The target is an SMI1/KNR4 family protein from Enterobacterales.

Target sequence: MNETKFNLLSPISYPGEKESNDQEIDINGIFPKKYLKLLKKYTGGIFFENGAKYAIDTNIPNISLGYIDVIFLYGISDDDNGLAYRINMYSSNIPSEYYPLGESSGGDQVCINKKTGEIFFWWHEAQTDSESLYFLSSNIESFIDGLTPIEGSEEEPDNIIDKVDTSKTWLDF

Starting binder sequence: MPRRRLEPDESYPMSPKFLYKMLRVIFNRRRSIRFIRRLIARHRNRRSSRRYLRQLQQLLAVVRAE

Predicted complex (target, then binder):
Amino acid sequence: MNETKFNLLSPISYPGEKESNDQEIDINGIFPKKYLKLLKKYTGGIFFENGAKYAIDTNIPNISLGYIDVIFLYGISDDDNGLAYRINMYSSNIPSEYYPLGESSGGDQVCINKKTGEIFFWWHEAQTDSESLYFLSSNIESFIDGLTPIEGSEEEPDNIIDKVDTSKTWLDF
Amino acid sequence: MPRRRLEPDESYPMSPKFLYKMLRVIFNRRRSIRFIRRLIARHRNRRSSRRYLRQLQQLLAVVRAE
């Protein structure tokens, strides 16, 4: 994994102070040491301030831009952004040979095959399991090294809704 | 066996509540606004993100008002 290239994505993490105690998940047996080292640096998971995209050369339904994006890589902390939480959340939806490792726009998942280490895109709106998974990379190190920044634009919303609720009550406090 | 299908609003993207908490810790208001707007732009092109997009727009309005 190329640390200099990764830093061009401007990775940021919310500090995770507590690692998951869930021992049903064998992350050491699934993820290579270099990725585990990255997750220990970013224990609360990883956002990308400059965005992260991965070019695709296959047709994935609902993907029209020639790439998928990665909003977040799940962390190892005991919260709803942790690998353990997300693996459990999707356990009845993602085929059992895969674990989600990160989130794409719209709630689609980047997944790892637990036995081969291959990286797949999981399309959550697929009608069947056979239509849900699309190959991305042979391993997570190559996947991470394939991430590039999304050129950001600060677009003002052109069609702002006239009445936008600015109270915090809708945030589920 | 057919899998249980997630509805678009059950896809569980990064919640606006968590984004709000995180951004208050790591960014000032201007940088938070920029981050949310970039996230809105990325979701604008995905039909399954309409509810989440609305939530992000509401979050943006909350952050701007502070």

All structures and binding effects here are computed predictions, not measurements.

Round 1. What happens when the starting binder, our first baseline, receives L6Y, R42K and V62I? L6 rests against the target's Y90, N93 and W122, R42 against its I150, and V62 against its T166 and W170.

Prediction: The variant scores below the baseline and is dropped. It has no reliable placement on the target, and the three mutations' effects cannot be separated.

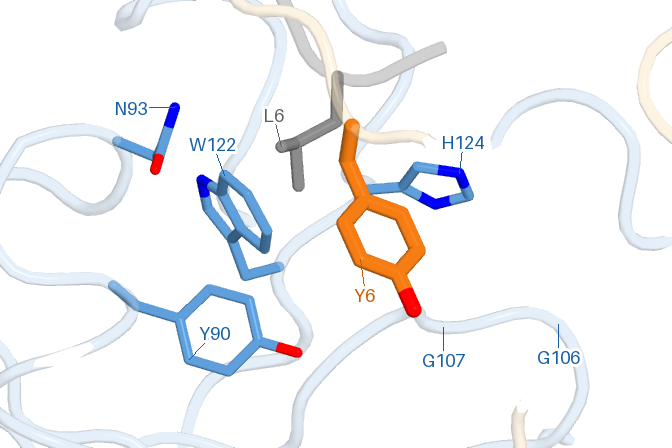
L6Y near the target's Y90, N93 and W122, with the old side chain gray, the new one orange and target residues blue. The close-ups each come from a single predicted structure, whose polar contacts are dashed; some don't hold up in repeat predictions, and the text doesn't count them.

Round 2. R31 in helix 2 forms a salt bridge with the target's E49, while S49 and Q55 graze its G106 and W170. How do R31E, S49V and Q55E fare together?

Prediction: Predicted affinity falls, and the set is discarded. The binding geometry becomes uncertain. E31 might repel the target's E49, but this mutation is not tested alone.

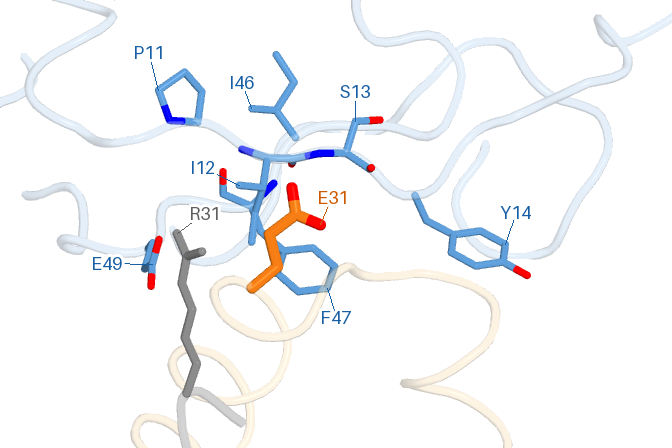
R31E overlaid on the baseline's pose, near the target's I12, F47 and E49.

Round 3. What does L59E do in helix 3, where the leucine leans on the target's W170?

Prediction: It is predicted to destabilize the complex, so L59 stays. No dependable pose emerges. A charged carboxylate is probably a poor substitute for leucine against an aromatic ring.

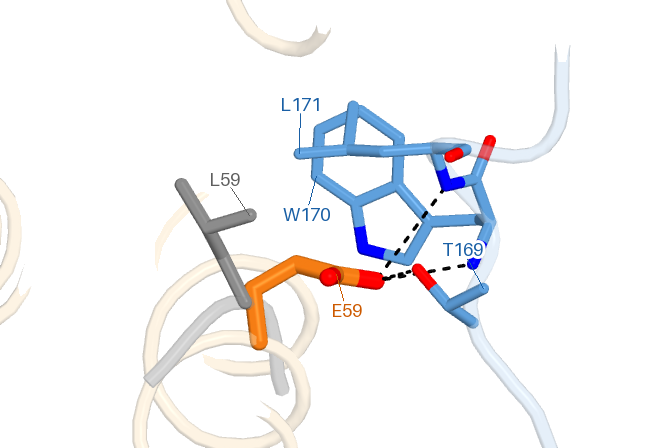
L59E beside the target's T169, W170 and L171.

Round 4. Y20 hydrogen-bonds to the target's K168 and contacts its L171 and F173. K21 brushes its Y14, and E66 pairs with its K168. What follows from Y20I, K21E and E66I?

Prediction: Predicted affinity is lower, and none is kept. The binder's placement is unclear. Removing the hydroxyl and carboxylate that engage the target's K168 could matter, though no single mutation can be blamed.

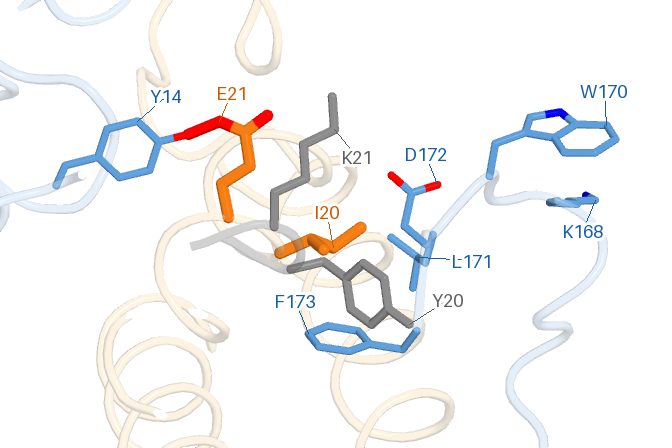
Y20I and K21E with the target's Y14, K168, L171 and F173.

Round 5. R42 in helix 2 lies against the target's I150. What is the effect of R42Q?

Prediction: Predicted affinity rises, giving a new baseline. Q42 hydrogen-bonds to the target's D69, the binder's R38 takes up the I150 contact, and its H43 bonds to the target's S105. The shorter, neutral amide may fit here more comfortably.

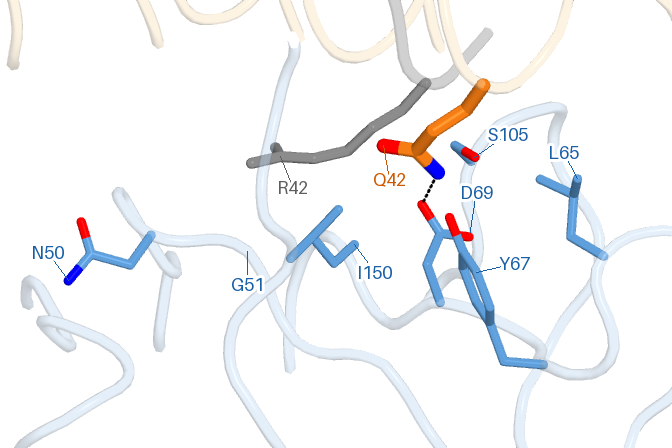
R42Q among the target's D69, S105 and I150.

Round 6. How does F18Y fare in helix 1, where the phenylalanine now touches the target's F72?

Prediction: It scores above the baseline and is carried forward. Y18 has no consistent partner at this stage, although neighboring L19 gains contact with the target's F47. The contacts do not clearly explain the gain.

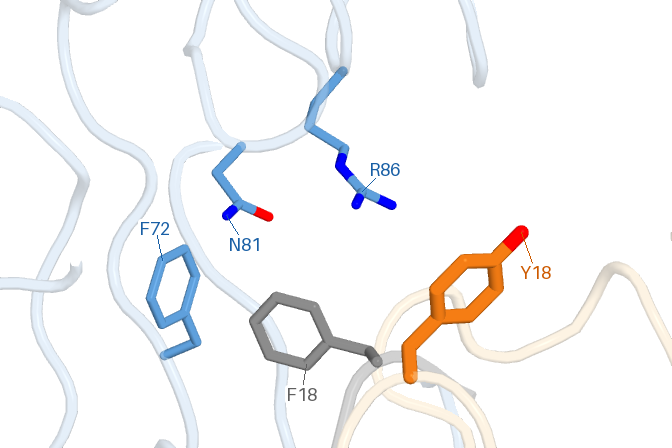
F18Y near the target's F72, N81 and R86.

Round 7. In this baseline, V62 of helix 3 meets the target's T169. What does V62H change?

Prediction: Predicted affinity is about the same, and V62 remains. H62 makes no lasting contact, and the binder's Q58 loses a hydrogen bond to the target's W170. The valine's contact seems to contribute little.

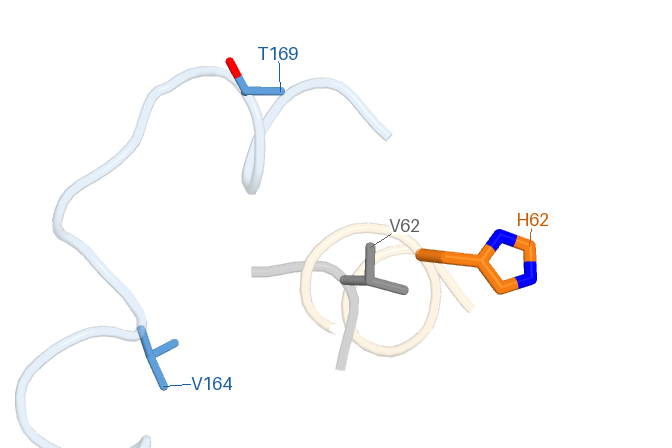
V62H with the target's V164 and T169.

Round 8. V25 in helix 1 sits against the target's Y14 and P15. What comes of V25A?

Prediction: The mutation is expected to reduce affinity and is rejected. Alanine reaches the same partners, so the loss may reflect its smaller nonpolar surface covering them less fully.

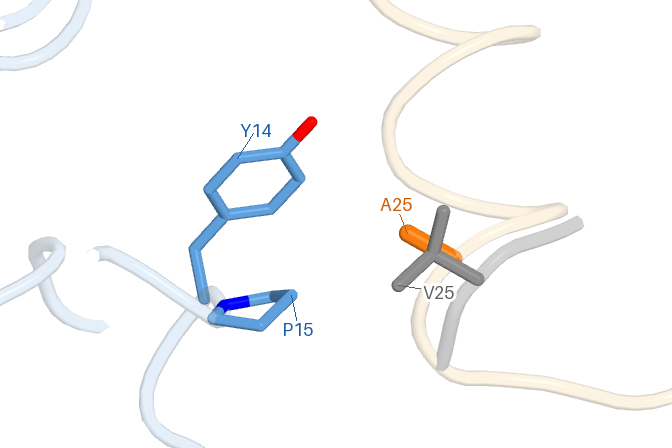
V25A against the target's Y14 and P15.

Round 9. Q55 in helix 3 now lies against the target's W170. How does Q55E behave alone?

Prediction: It scores level with the baseline and is not adopted. E55 loses that contact, and Q58 its hydrogen bond to the same tryptophan. This hints that Q55E was not the problem in round 2, although the baseline has since changed.

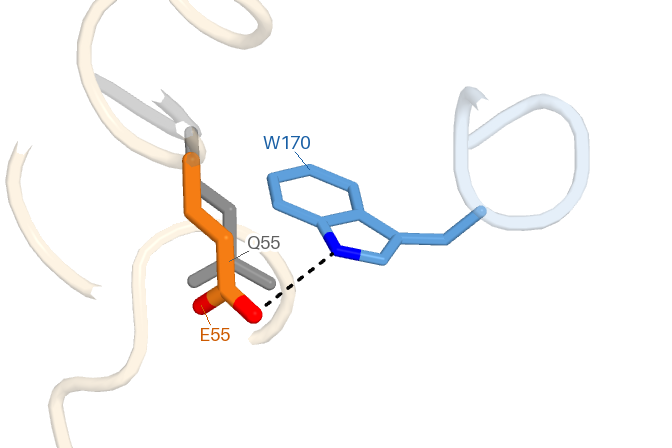
Q55E beside the target's W170.

Round 10. What about I26N at the end of helix 1, where isoleucine contacts the target's Y14 and F47?

Prediction: It is predicted to stabilize the complex and joins the baseline. N26 hydrogen-bonds to the backbone of the target's S13, which isoleucine's side chain cannot do. That bond may outweigh the lost packing, though contacts also shift along the binder's N-terminal loop.

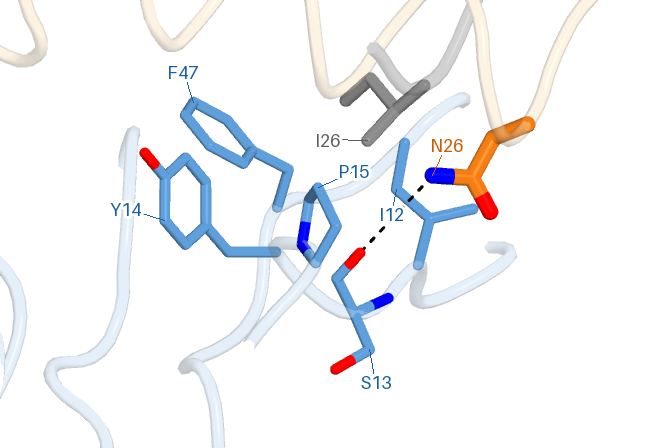
N26 replacing I26 near the target's S13, Y14 and F47.

Round 11. The binder's loop residue N45 has no regular partner on the target. What does N45R do?

Prediction: Predicted affinity hardly moves, so N45 stays. R45 reaches the target's L65, but the binder's R47 loses its salt bridge to the target's E125. These and other gains and losses may cancel.

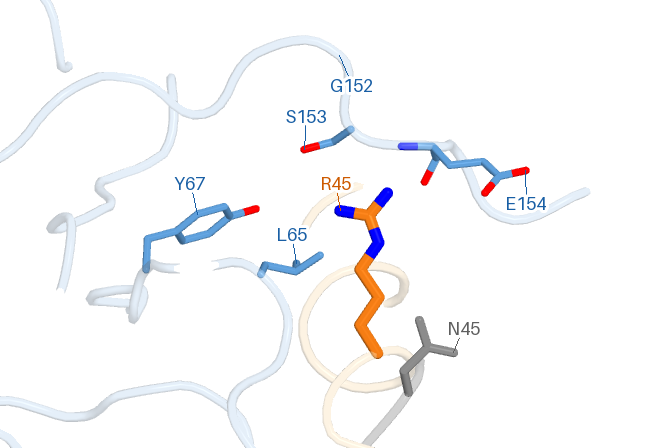
N45R near the target's L65, Y67 and E154.

Round 12. R30 in helix 2 makes no persistent target contact. How does the charge reversal R30E fare?

Prediction: The variant scores on a par with the baseline and is set aside. E30 also lacks a partner, which probably explains the tolerance, even though the binder's R44 and R47 lose salt bridges.

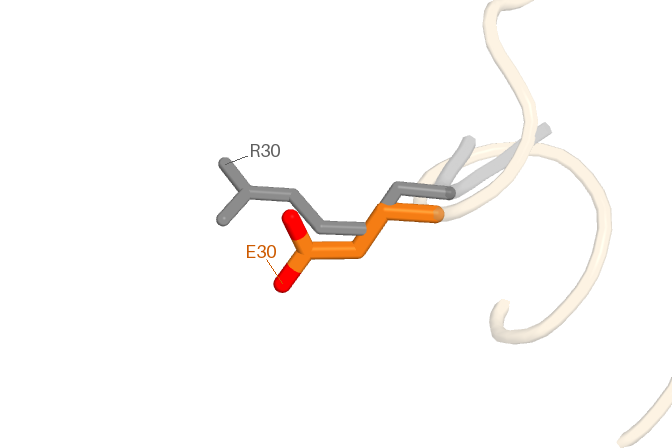
R30E, with no target residue close enough to be drawn.

Round 13. F27, in the loop after helix 1, touches the target's I12 and E49. What follows from F27L?

Prediction: Predicted affinity is higher, and L27 is retained. Leucine keeps both partners, while the binder's Y18 gains contact with the target's F47 and a hydrogen bond to its G44 backbone. The smaller side chain may let helix 1 settle better.

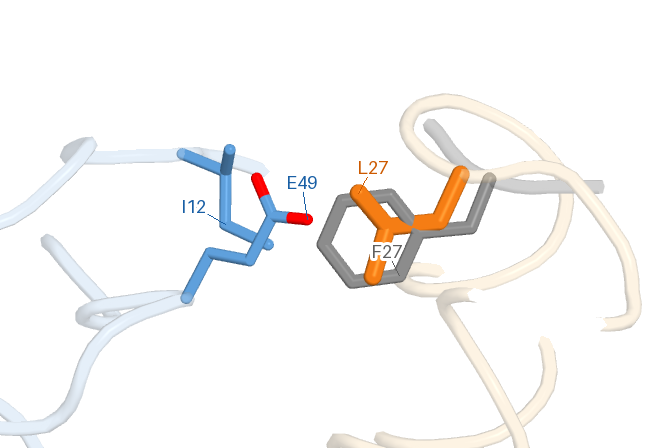
F27L beside the target's I12 and E49.

Round 14. The binder's loop residue S48 hydrogen-bonds to the backbone of the target's G106. What is the effect of S48A?

Prediction: Predicted affinity is essentially unchanged, and S48 remains. Alanine only skims the target's G106, but the binder's H43 bonds to that backbone instead, perhaps compensating.

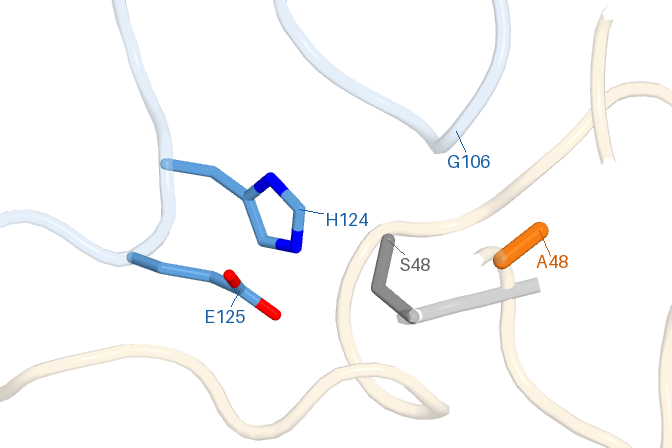
S48A near the target's G106, H124 and E125.

Round 15. P2 has no settled contact, M14 nestles against the target's F47, F72 and N81, and L19 also meets its F47. How do P2R, M14V and L19I fare together?

Prediction: The set is expected to enhance affinity and becomes the baseline. R2 finds no partner, V14 and I19 keep the old ones, and the binder's L59 regains contact with the target's W170. Beta-branched side chains may suit the patch around the target's F47, but no mutation can be credited individually.

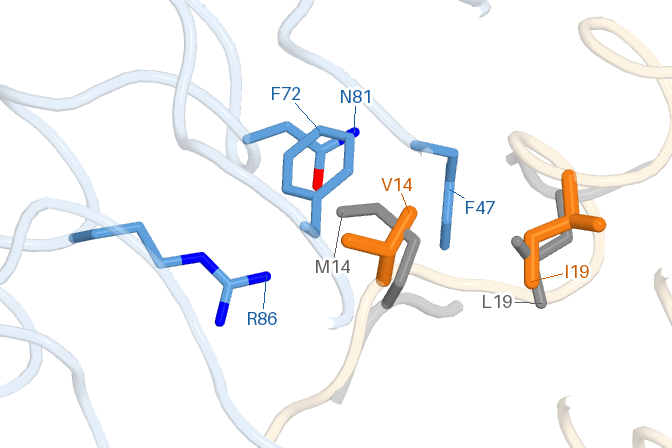
M14V and L19I with the target's F47, F72 and N81.

Round 16. With L59 against the target's W170, what does L59K do?

Prediction: Predicted affinity falls, so leucine stays. K59 does not hold the tryptophan, the binder's P16 loses it too, and Y20 parts from the target's K168 and L171. Since both charges fare worse here, the likely need is a nonpolar side chain.

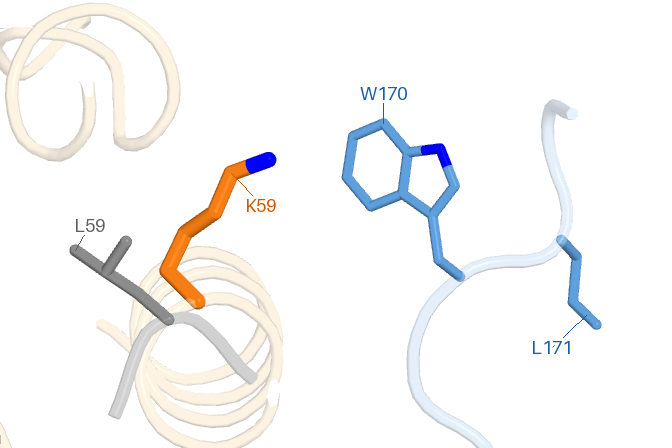
L59K beside the target's W170 and L171.

The best design is the baseline from round 15, carrying P2R, M14V, F18Y, L19I, I26N, F27L and R42Q. It scores far above the starting binder, and its interface is predicted with confidence.

Final binder sequence: MRRRRLEPDESYPVSPKYIYKMLRVNLNRRRSIRFIRRLIAQHRNRRSSRRYLRQLQQLLAVVRAE

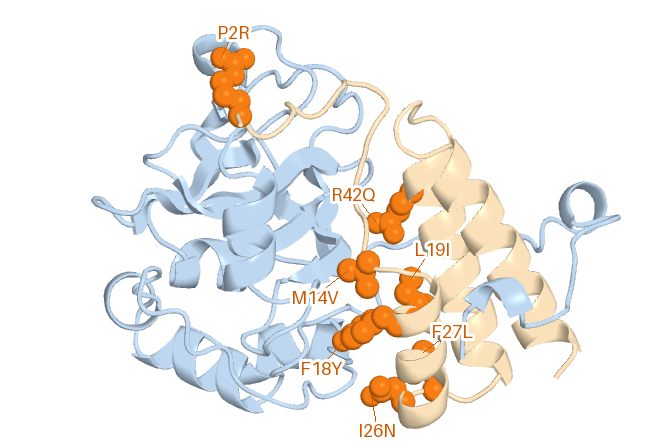
The final complex, with the target pale blue, the binder pale orange and side chains that differ from the start as orange spheres.

The predictions favor a binder that covers two nonpolar patches. Around the target's I12, Y14, F47 and F72, the binder uses V14, Y18, I19, M22, V25 and L27. Fit appears to matter more than bulk: valine is preferred to alanine at 25, but leucine to phenylalanine at 27. At the target's W170, the binder uses P16 and L59, with Y20 on the adjacent L171 and F173.

The predictions also favor well-placed amides, with the binder's N26 bonding to the target's S13 backbone and Q42 to its D69. Salt bridges join binder R31 and R34 to target E49, binder R46 to target D108 and E125, and binder E66 to target K168, though none is tested by a single mutation. The mutations tried individually at binder positions 30, 45, 48, 55 and 62 make little predicted difference.

The predictions argue against a charge at binder position 59 or trimming 25 to alanine. Less certainly, they discourage placing an acid opposite the target's E49 or removing the polar partners of its K168.